Replacements in a minibinder against omega-amidase

Target, omega-amidase from Endopterygota: MSQLAGGIMRLVLLQLKGVKDKTSNVLNAVSKINQVAQKYKPRLVALPECFNCPYGTKYFRQYSEPIPDGFTSQELSAAAKNHGIYIVGGTIPELDENGSIYNTCTIWAPNGNLITKYRKMHLFDIDVKGGIRFRESETLAAGSDFTTLNS

Starting binder, 75 residues: DDDEELRFEVDVDLEGKEIVLDVRPDDDSIDDVLQFINYLISIQRLLRMLDNEELTAEQIEEKIVRFLKRRRRKR

Backbone model:
Amino acid sequence: MSQLAGGIMRLVLLQLKGVKDKTSNVLNAVSKINQVAQKYKPRLVALPECFNCPYGTKYFRQYSEPIPDGFTSQELSAAAKNHGIYIVGGTIPELDENGSIYNTCTIWAPNGNLITKYRKMHLFDIDVKGGIRFRESETLAAGSDFTTLNS
Amino acid sequence: DDDEELRFEVDVDLEGKEIVLDVRPDDDSIDDVLQFINYLISIQRLLRMLDNEELTAEQIEEKIVRFLKRRRRKR
Repeated sequence: MSQLAGGIMRLVLLQLKGVKDKTSNVLNAVSKINQVAQKYKPRLVALPECFNCPYGTKYFRQYSEPIPDGFTSQELSAAAKNHGIYIVGGTIPELDENGSIYNTCTIWAPNGNLITKYRKMHLFDIDVKGGIRFRESETLAAGSDFTTLNS
Repeated sequence: DDDEELRFEVDVDLEGKEIVLDVRPDDDSIDDVLQFINYLISIQRLLRMLDNEELTAEQIEEKIVRFLKRRRRKR
């Protein structure tokens, strides 16, 4: 029944480049969310990995935040609420109460509430003709070093 | 339309670098939403490859469509 009455779910996947300024990265991401929300009227917008910091392990502690109390989380929550959309928050470096850093994805509801967060332990392995492979498990023991994730 | 086929629209404006997908889930269950979220998380790696010029937007669209069709057919 619902599958025939359900509407089309439009999803928008963003590309963003991180600069050496967390506030700029987050506000640019929100600006882009605003633009695509108006242009495409999506149900869900997804952000890339580490969108709020430069790519490189030496930045992750400096840019880390608690979730959901940090600046990035609050801006994503507000963006989801303002547009009434789901936001998959890519990942950001999460600082926990023990000082550990995680690569953490958040999912925000259209009312701005955090549905869930999860610390990425496993990436989906993409195996296509031509040999592109991604294996998250090869780098988890290295802590927050995102630059060592290789195919 | 209402035939409940997965529908895909990819808008690959390289200056914008966004990918737009239109999908029609089988129902409104939370499991379907979580499954699409898992697909989107996997696609984040493809978006990085586009930004690094390792793949074209057309190749990324093909990978996404093939991935979603495989998931649908397994149901």

The site centred on the target strand running from Ile8 to Gln15, which paired with the binder's second strand. On one side, a target helix presented Lys32, Val36 and Tyr40. The binder's first helix lay against target Leu13, Leu44 and Val88 and reached Glu49 and Tyr55. All structures and binding changes here were computed predictions, and none was measured.

Mutant 1. Arg45His and Asp51Glu were made in the starting binder's helix, where Arg45 formed a salt bridge with target Glu49, close to the like-charged Lys120, and Asp51 had no steady contact. The pair was expected to leave affinity intact. In a shifted pose, His45 lay against target Phe124 and Glu51 hydrogen-bonded to the backbone of target Gln15, perhaps offsetting the lost bridge. The starting design remained the running best.

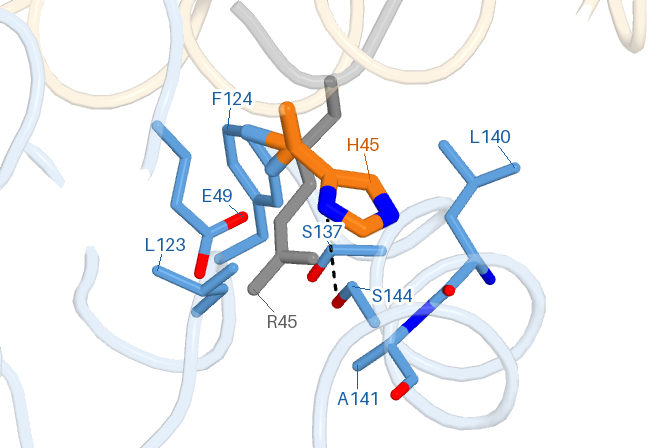
Arg45His near target Glu49, Leu123 and Phe124, with the old side chain gray, the new one orange and target residues blue. These views use one predicted model apiece and draw its polar contacts as dashes; the text counts only contacts that most of the models share.

Mutant 2. Leu46Lys replaced a helix residue that only grazed target Ile126. With it in the sequence, predicted affinity was essentially unchanged. The pose moved and Lys46 found no steady partner, suggesting that this position contributed little. It was not kept.

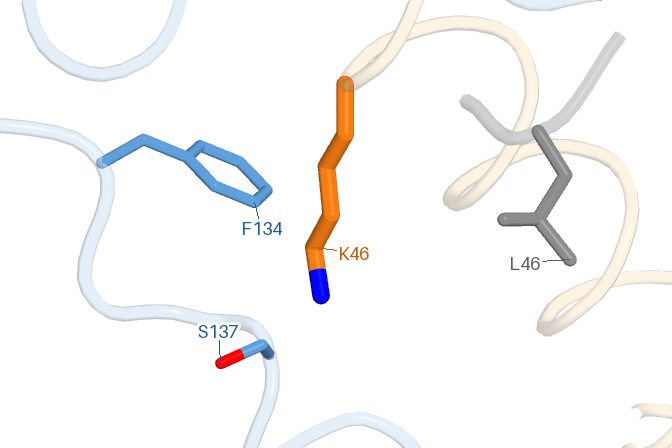
Leu46Lys near target Phe134 and Ser137, with the old binder laid onto the new pose.

Mutant 3. Leu21Ile altered a strand residue that paired with the backbone of target Leu11 and rested on its side chain. The replacement was a predicted gain for binding and became the running best. Ile21 kept the pairing and, in a shifted pose, met target Leu13. Side chains branched at the beta carbon favor strands, which may have helped.

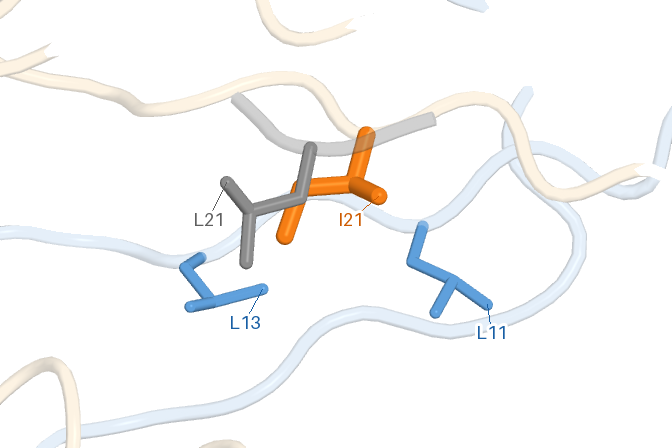
Leu21Ile with target Leu11 and Leu13.

Mutant 4. Ile19Gln and Arg24Lys both fell in the binder strand, where Ile19 paired with target Leu13 and Arg24 leaned on target Ile8. Modelled binding was diminished, and the pair was dropped. The complex could not be placed reliably, so there were no contacts to interpret. A polar glutamine may have suited the strand poorly, but the two effects could not be separated.

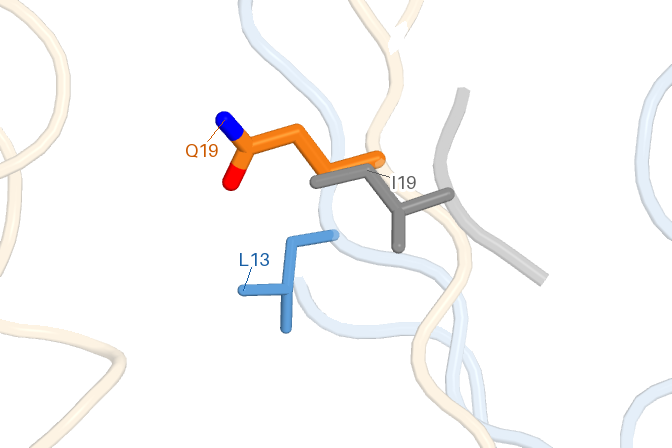
Ile19Gln beside target Leu13.

Mutant 5. Arg45Lys and Arg48His changed two helix arginines, the first engaging target Glu49, Leu123 and Phe124 and the second lying on target Tyr55. They were expected to leave affinity about where it was. Lys45 preserved the salt bridge to Glu49 and His48 met target Gln15, so neither arginine appeared essential. The running best stood.

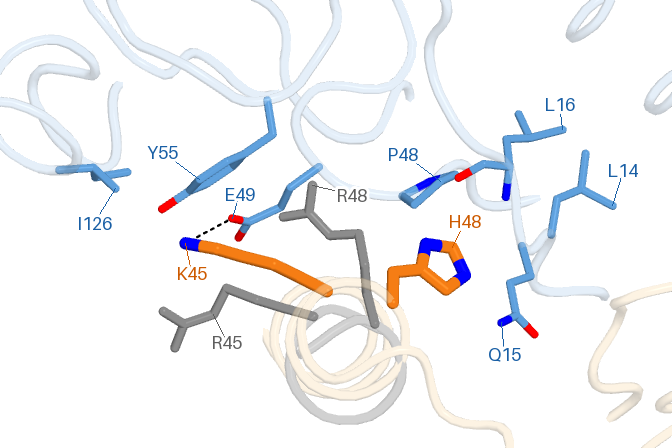
Arg45Lys and Arg48His among target Gln15, Pro48, Glu49 and Tyr55.

Mutant 6. Gly16Asn added a side chain to a loop residue with a backbone hydrogen bond to target Lys32. Once it was in place, predicted affinity was higher, and this became the running best. Asn16 only brushed target Lys39; binder Leu47 gained contact with target Leu13, while binder Glu18 stopped resting on target Tyr40. These contacts did not clearly explain the gain, though asparagine suits many turns and is less flexible than glycine.

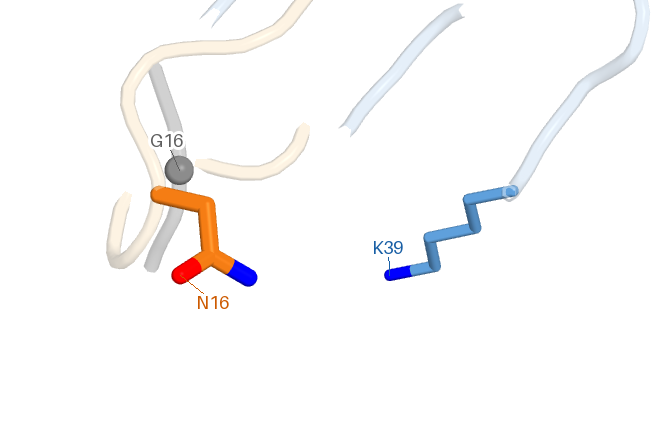
Gly16Asn near target Lys39, with the old binder laid onto the new pose.

Mutant 7. Gln44Met replaced a helix residue that hydrogen-bonded to the backbone of target Leu47. For predicted binding it was a non-event, and it was not carried forward. Met44 settled against target Gly90, plausibly trading a polar contact for a nonpolar one of similar worth.

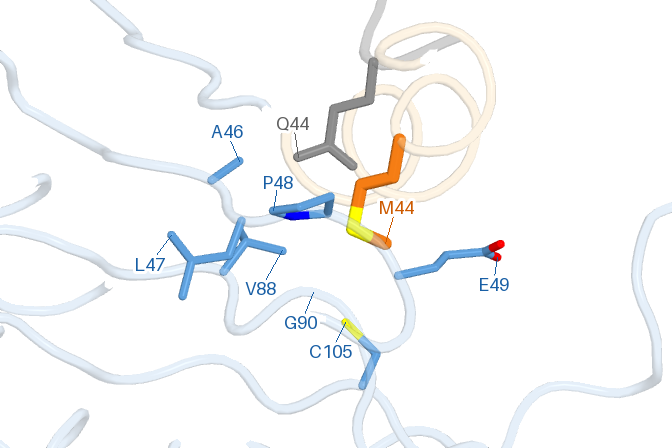
Gln44Met among target Ala46, Leu47, Pro48 and Gly90.

Mutant 8. Asp22Asn removed the charge from a strand residue that touched target Ile8 and formed a salt bridge with target Arg10. Modelled binding was preserved. Although the pose shifted, Asn22 still touched Ile8 and hydrogen-bonded to Arg10, so a neutral polar partner seemed sufficient. The running best kept Asp22.

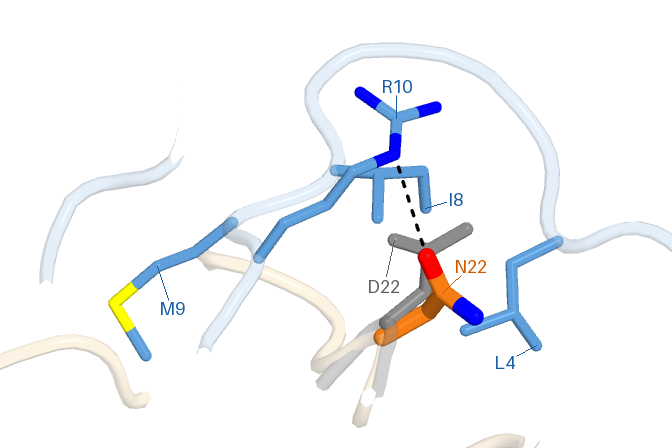
Asp22Asn with target Ile8 and Arg10.

Mutant 9. Leu40Ile reshaped a helix residue nestled against target Leu11, Leu13 and Leu44. It was expected to raise affinity and became the running best. In the adjusted pose, Ile40 touched target Leu11, Leu13 and Val88, and binder Phe36 reached target Met9. Since the two side chains are equal in size, the likely benefit was a better fit to this hydrophobic surface.

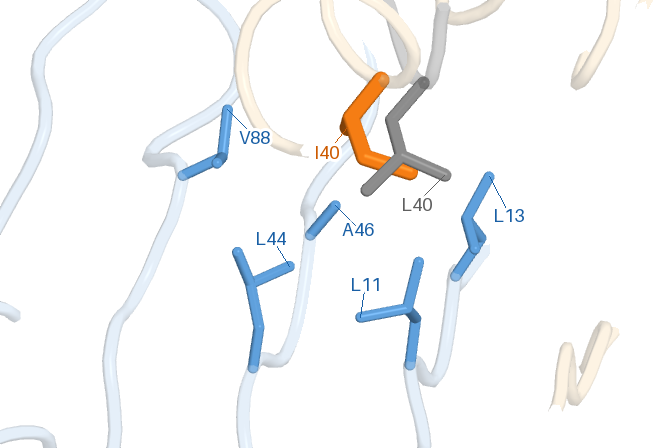
Leu40Ile among target Leu11, Leu13, Leu44 and Val88.

Mutant 10. Glu18Ser shortened a strand residue that contacted target Leu14 and Val36, formed a salt bridge with Lys32 and hydrogen-bonded to Tyr40. With serine there, predicted affinity was lower, and the mutant was set aside. Ser18 retained only Leu14, probably being too short to reach the target helix. The pose shifted and binder Asp13 picked up target Lys39 and Tyr40, apparently without making up the loss.

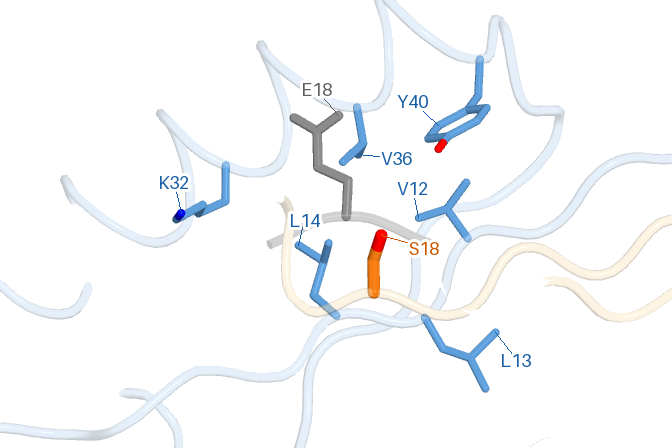
Glu18Ser with target Leu14, Lys32, Val36 and Tyr40.

Mutant 11. Val33Ile enlarged a helix residue lying against target Arg43 and Tyr86. The predicted effect on binding was negligible. Ile33 kept Tyr86 and exchanged Arg43 for target Met9, which looked like an even trade. Val33 stayed.

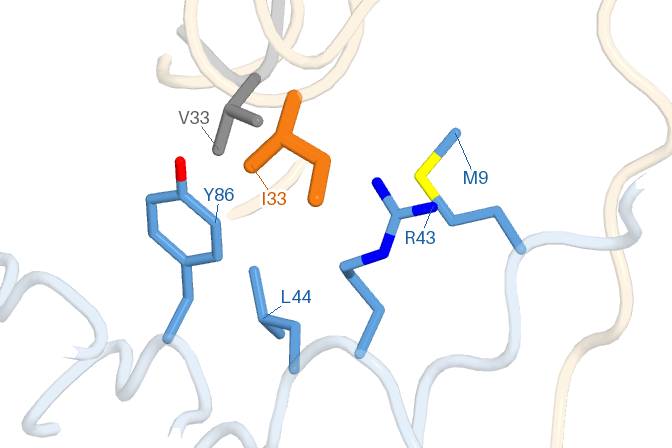
Val33Ile among target Met9, Arg43 and Tyr86.

Mutant 12. Asp22Asn returned alongside Gln35Arg; Asp22 still contacted target Ile8 and Arg10, while Gln35 in the helix had no steady partner. Modelled binding was diminished, and neither was kept. Asn22 now touched only Ile8, binder Val20 also lost target Arg10, and Arg35 made no lasting contact. Asp22Asn alone had been tolerated in an earlier background, so the cause could have been Arg35, the combination or the changed background.

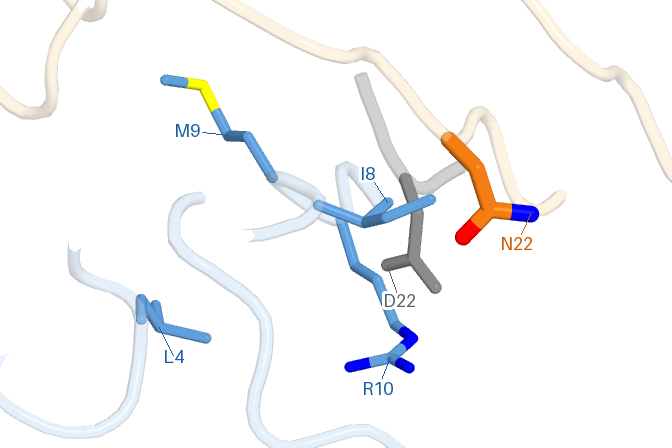
Asp22Asn beside target Ile8, Met9 and Arg10.

Mutant 13. Ile19Ala and Ile41Met changed the strand residue paired with target Leu13 and a helix residue touching target Cys105 and Phe146. Together they were expected to lower affinity, and the running best stood. Ala19 kept its backbone pairing, Met41 exchanged Phe146 for target Tyr118, and binder Ile40 lost target Leu13. Looser hydrophobic packing was a plausible cause, though neither replacement was tested alone.

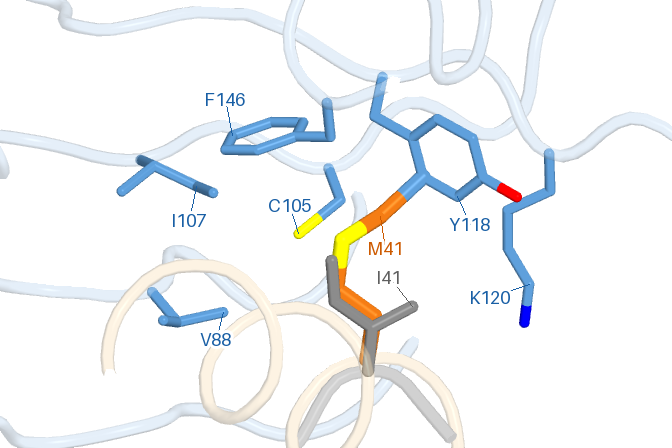
Ile41Met among target Cys105, Tyr118 and Phe146.

Mutant 14. Lys17Leu and Asp26Pro altered a strand residue that paired with and rested on target Gln15, and a loop residue with no steady contact. With both present, predicted affinity was higher, making this the running best. Leu17 kept Gln15 and also touched the target's own Lys17, while Pro26 stayed off the target. As the pose shifted, binder Glu18 gained a salt bridge to target Lys39. Removing a positive charge near a target lysine or stiffening the loop could each have helped.

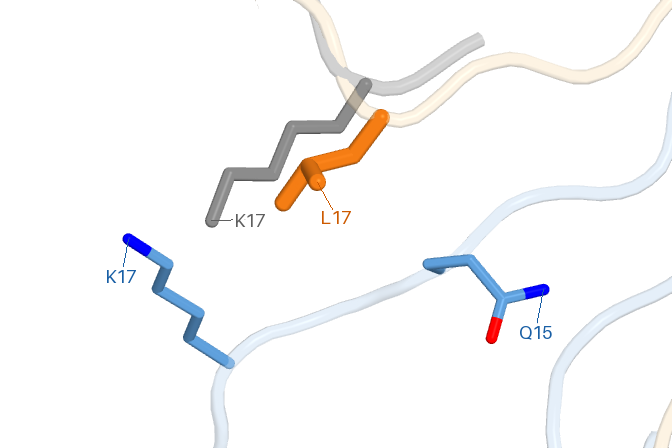
Binder Lys17Leu beside target Gln15 and Lys17.

Mutant 15. Gln44Ile replaced a glutamine that by then touched target Leu13 and hydrogen-bonded to Gln15 and the backbone of Leu14, Ala46 and Leu47. It made little difference to predicted binding and was not kept. Ile44 lay against target Ala46 and Pro48 in a shifted pose. As with methionine, nonpolar contact seemed able to stand in for the hydrogen bonds.

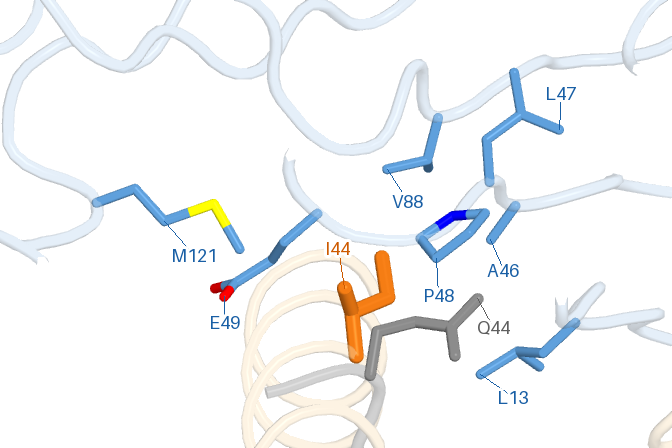
Gln44Ile among target Leu13, Ala46, Leu47 and Pro48.

Mutant 16. Leu17Ala and Ile21Thr changed two paired strand residues, the first touching target Gln15 and Lys17 and the second lying on target Leu13. Modelled binding was sharply diminished, and the pair was discarded. No dependable pose emerged. Losing hydrophobic bulk at both places may have undermined the strand pairing, but the share of each was unknown.

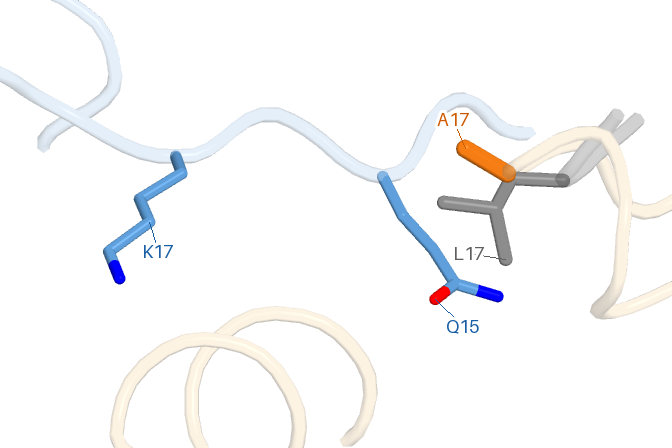
Leu17Ala beside target Gln15 and Lys17.

Mutant 17. Glu15Asp and Pro25Val fell in the loops flanking the binder strand; Glu15 had no steady contact, and Pro25 just grazed target Gly7. They were expected to raise affinity and became the running best. The pose shifted, Asp15 remained unengaged, and Val25 formed a backbone hydrogen bond with target Gly7 while resting on Met9. Valine has the backbone NH that proline lacks, so extended pairing was a plausible reason, although Asp15 may also have contributed.

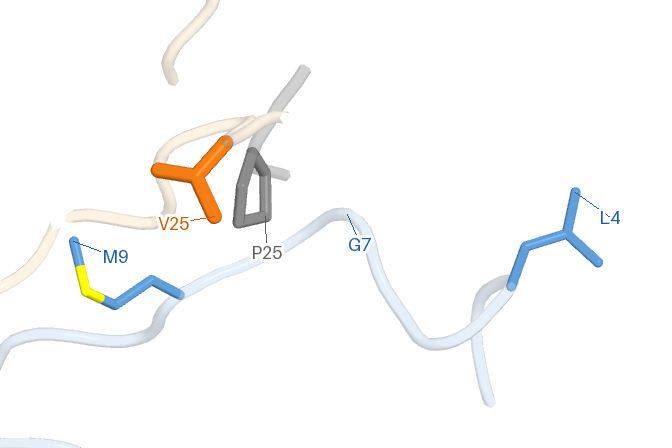
Pro25Val with target Leu4, Gly7 and Met9.

Mutant 18. Val20Ile enlarged a strand residue resting on target Arg10 and Tyr40. Predicted affinity stayed about the same, and Val20 was retained. Ile20 added contact with target Val12, but binder Glu18 lost its bridge to target Lys39, and the two changes may have cancelled.

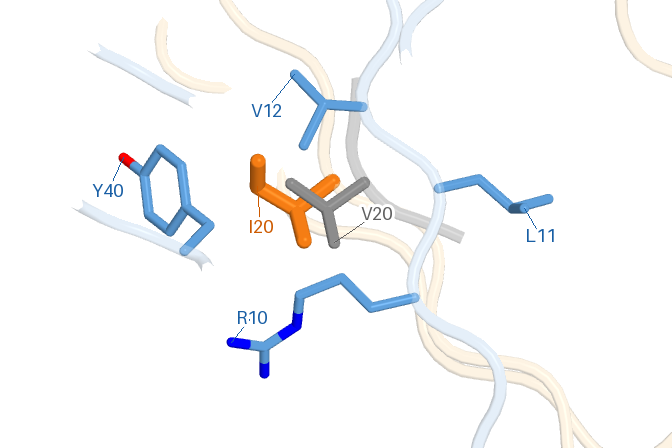
Val20Ile among target Arg10, Val12 and Tyr40.

Mutant 19. Ile41Glu put a charge on a helix residue that lay against target Cys105. It was a predicted loss for binding and was not kept. Glu41 made only glancing contact with target Cys105, Tyr118 and Lys120, and binder Phe36 lost target Leu11. With no salt bridge to Lys120, the carboxylate probably had little to repay its desolvation.

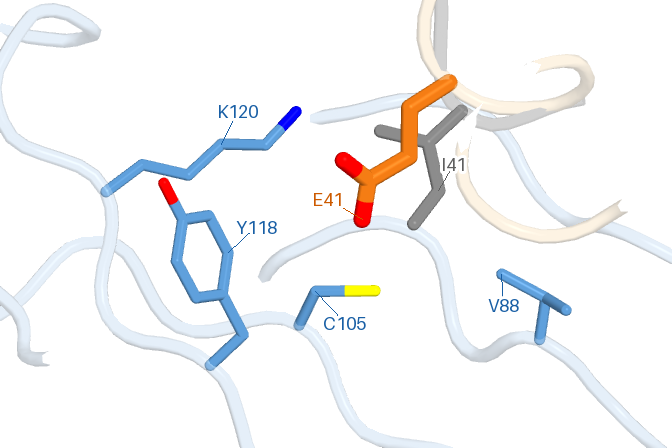
Ile41Glu among target Cys105, Tyr118 and Lys120.

The overall best was mutant 17, carrying Glu15Asp, Gly16Asn, Lys17Leu, Leu21Ile, Pro25Val, Asp26Pro and Leu40Ile. Its interface was modelled with confidence, and its predicted binding was far better than that of the starting design.

Final binder: DDDEELRFEVDVDLDNLEIVIDVRVPDDSIDDVLQFINYIISIQRLLRMLDNEELTAEQIEEKIVRFLKRRRRKR

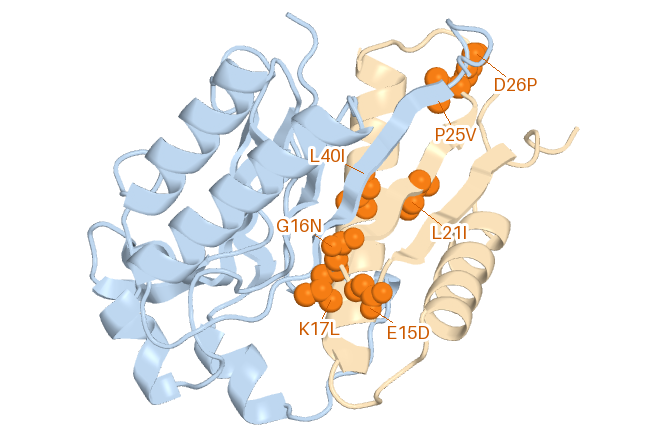
The final complex, with the target pale blue, the binder pale orange and side chains that differ from the start as orange spheres.

The predictions favored a binder strand paired along the target from Gln15 to Gly7, through binder positions 17, 19, 21, 23 and 25. The preferred set was hydrophobic, with leucine at 17, isoleucine at 19 and 21, and valine at 23 and 25, though only position 21 was tested alone. Asparagine was favored over glycine at 16. On the strand's other face, position 18 called for glutamate's reach and charge toward target Lys32, Lys39 and Tyr40, while 20 accepted valine or isoleucine.

In the helix, the predictions favored hydrophobic side chains: Val33, Phe36, Ile37, Ile40 and Ile41 covered target Met9, Leu11, Leu13, Leu44, Tyr86, Val88 and Cys105, with isoleucine preferred to leucine at 40. Binder positions 44, 45, 46 and 48 tolerated the alternatives tried, even at the cost of polar contacts. The changes to avoid were serine at 18 and glutamate at 41. Smaller or more polar residues at 17, 19 and 21, and Asn22 with Arg35, were also disfavored, but that evidence came only from paired replacements.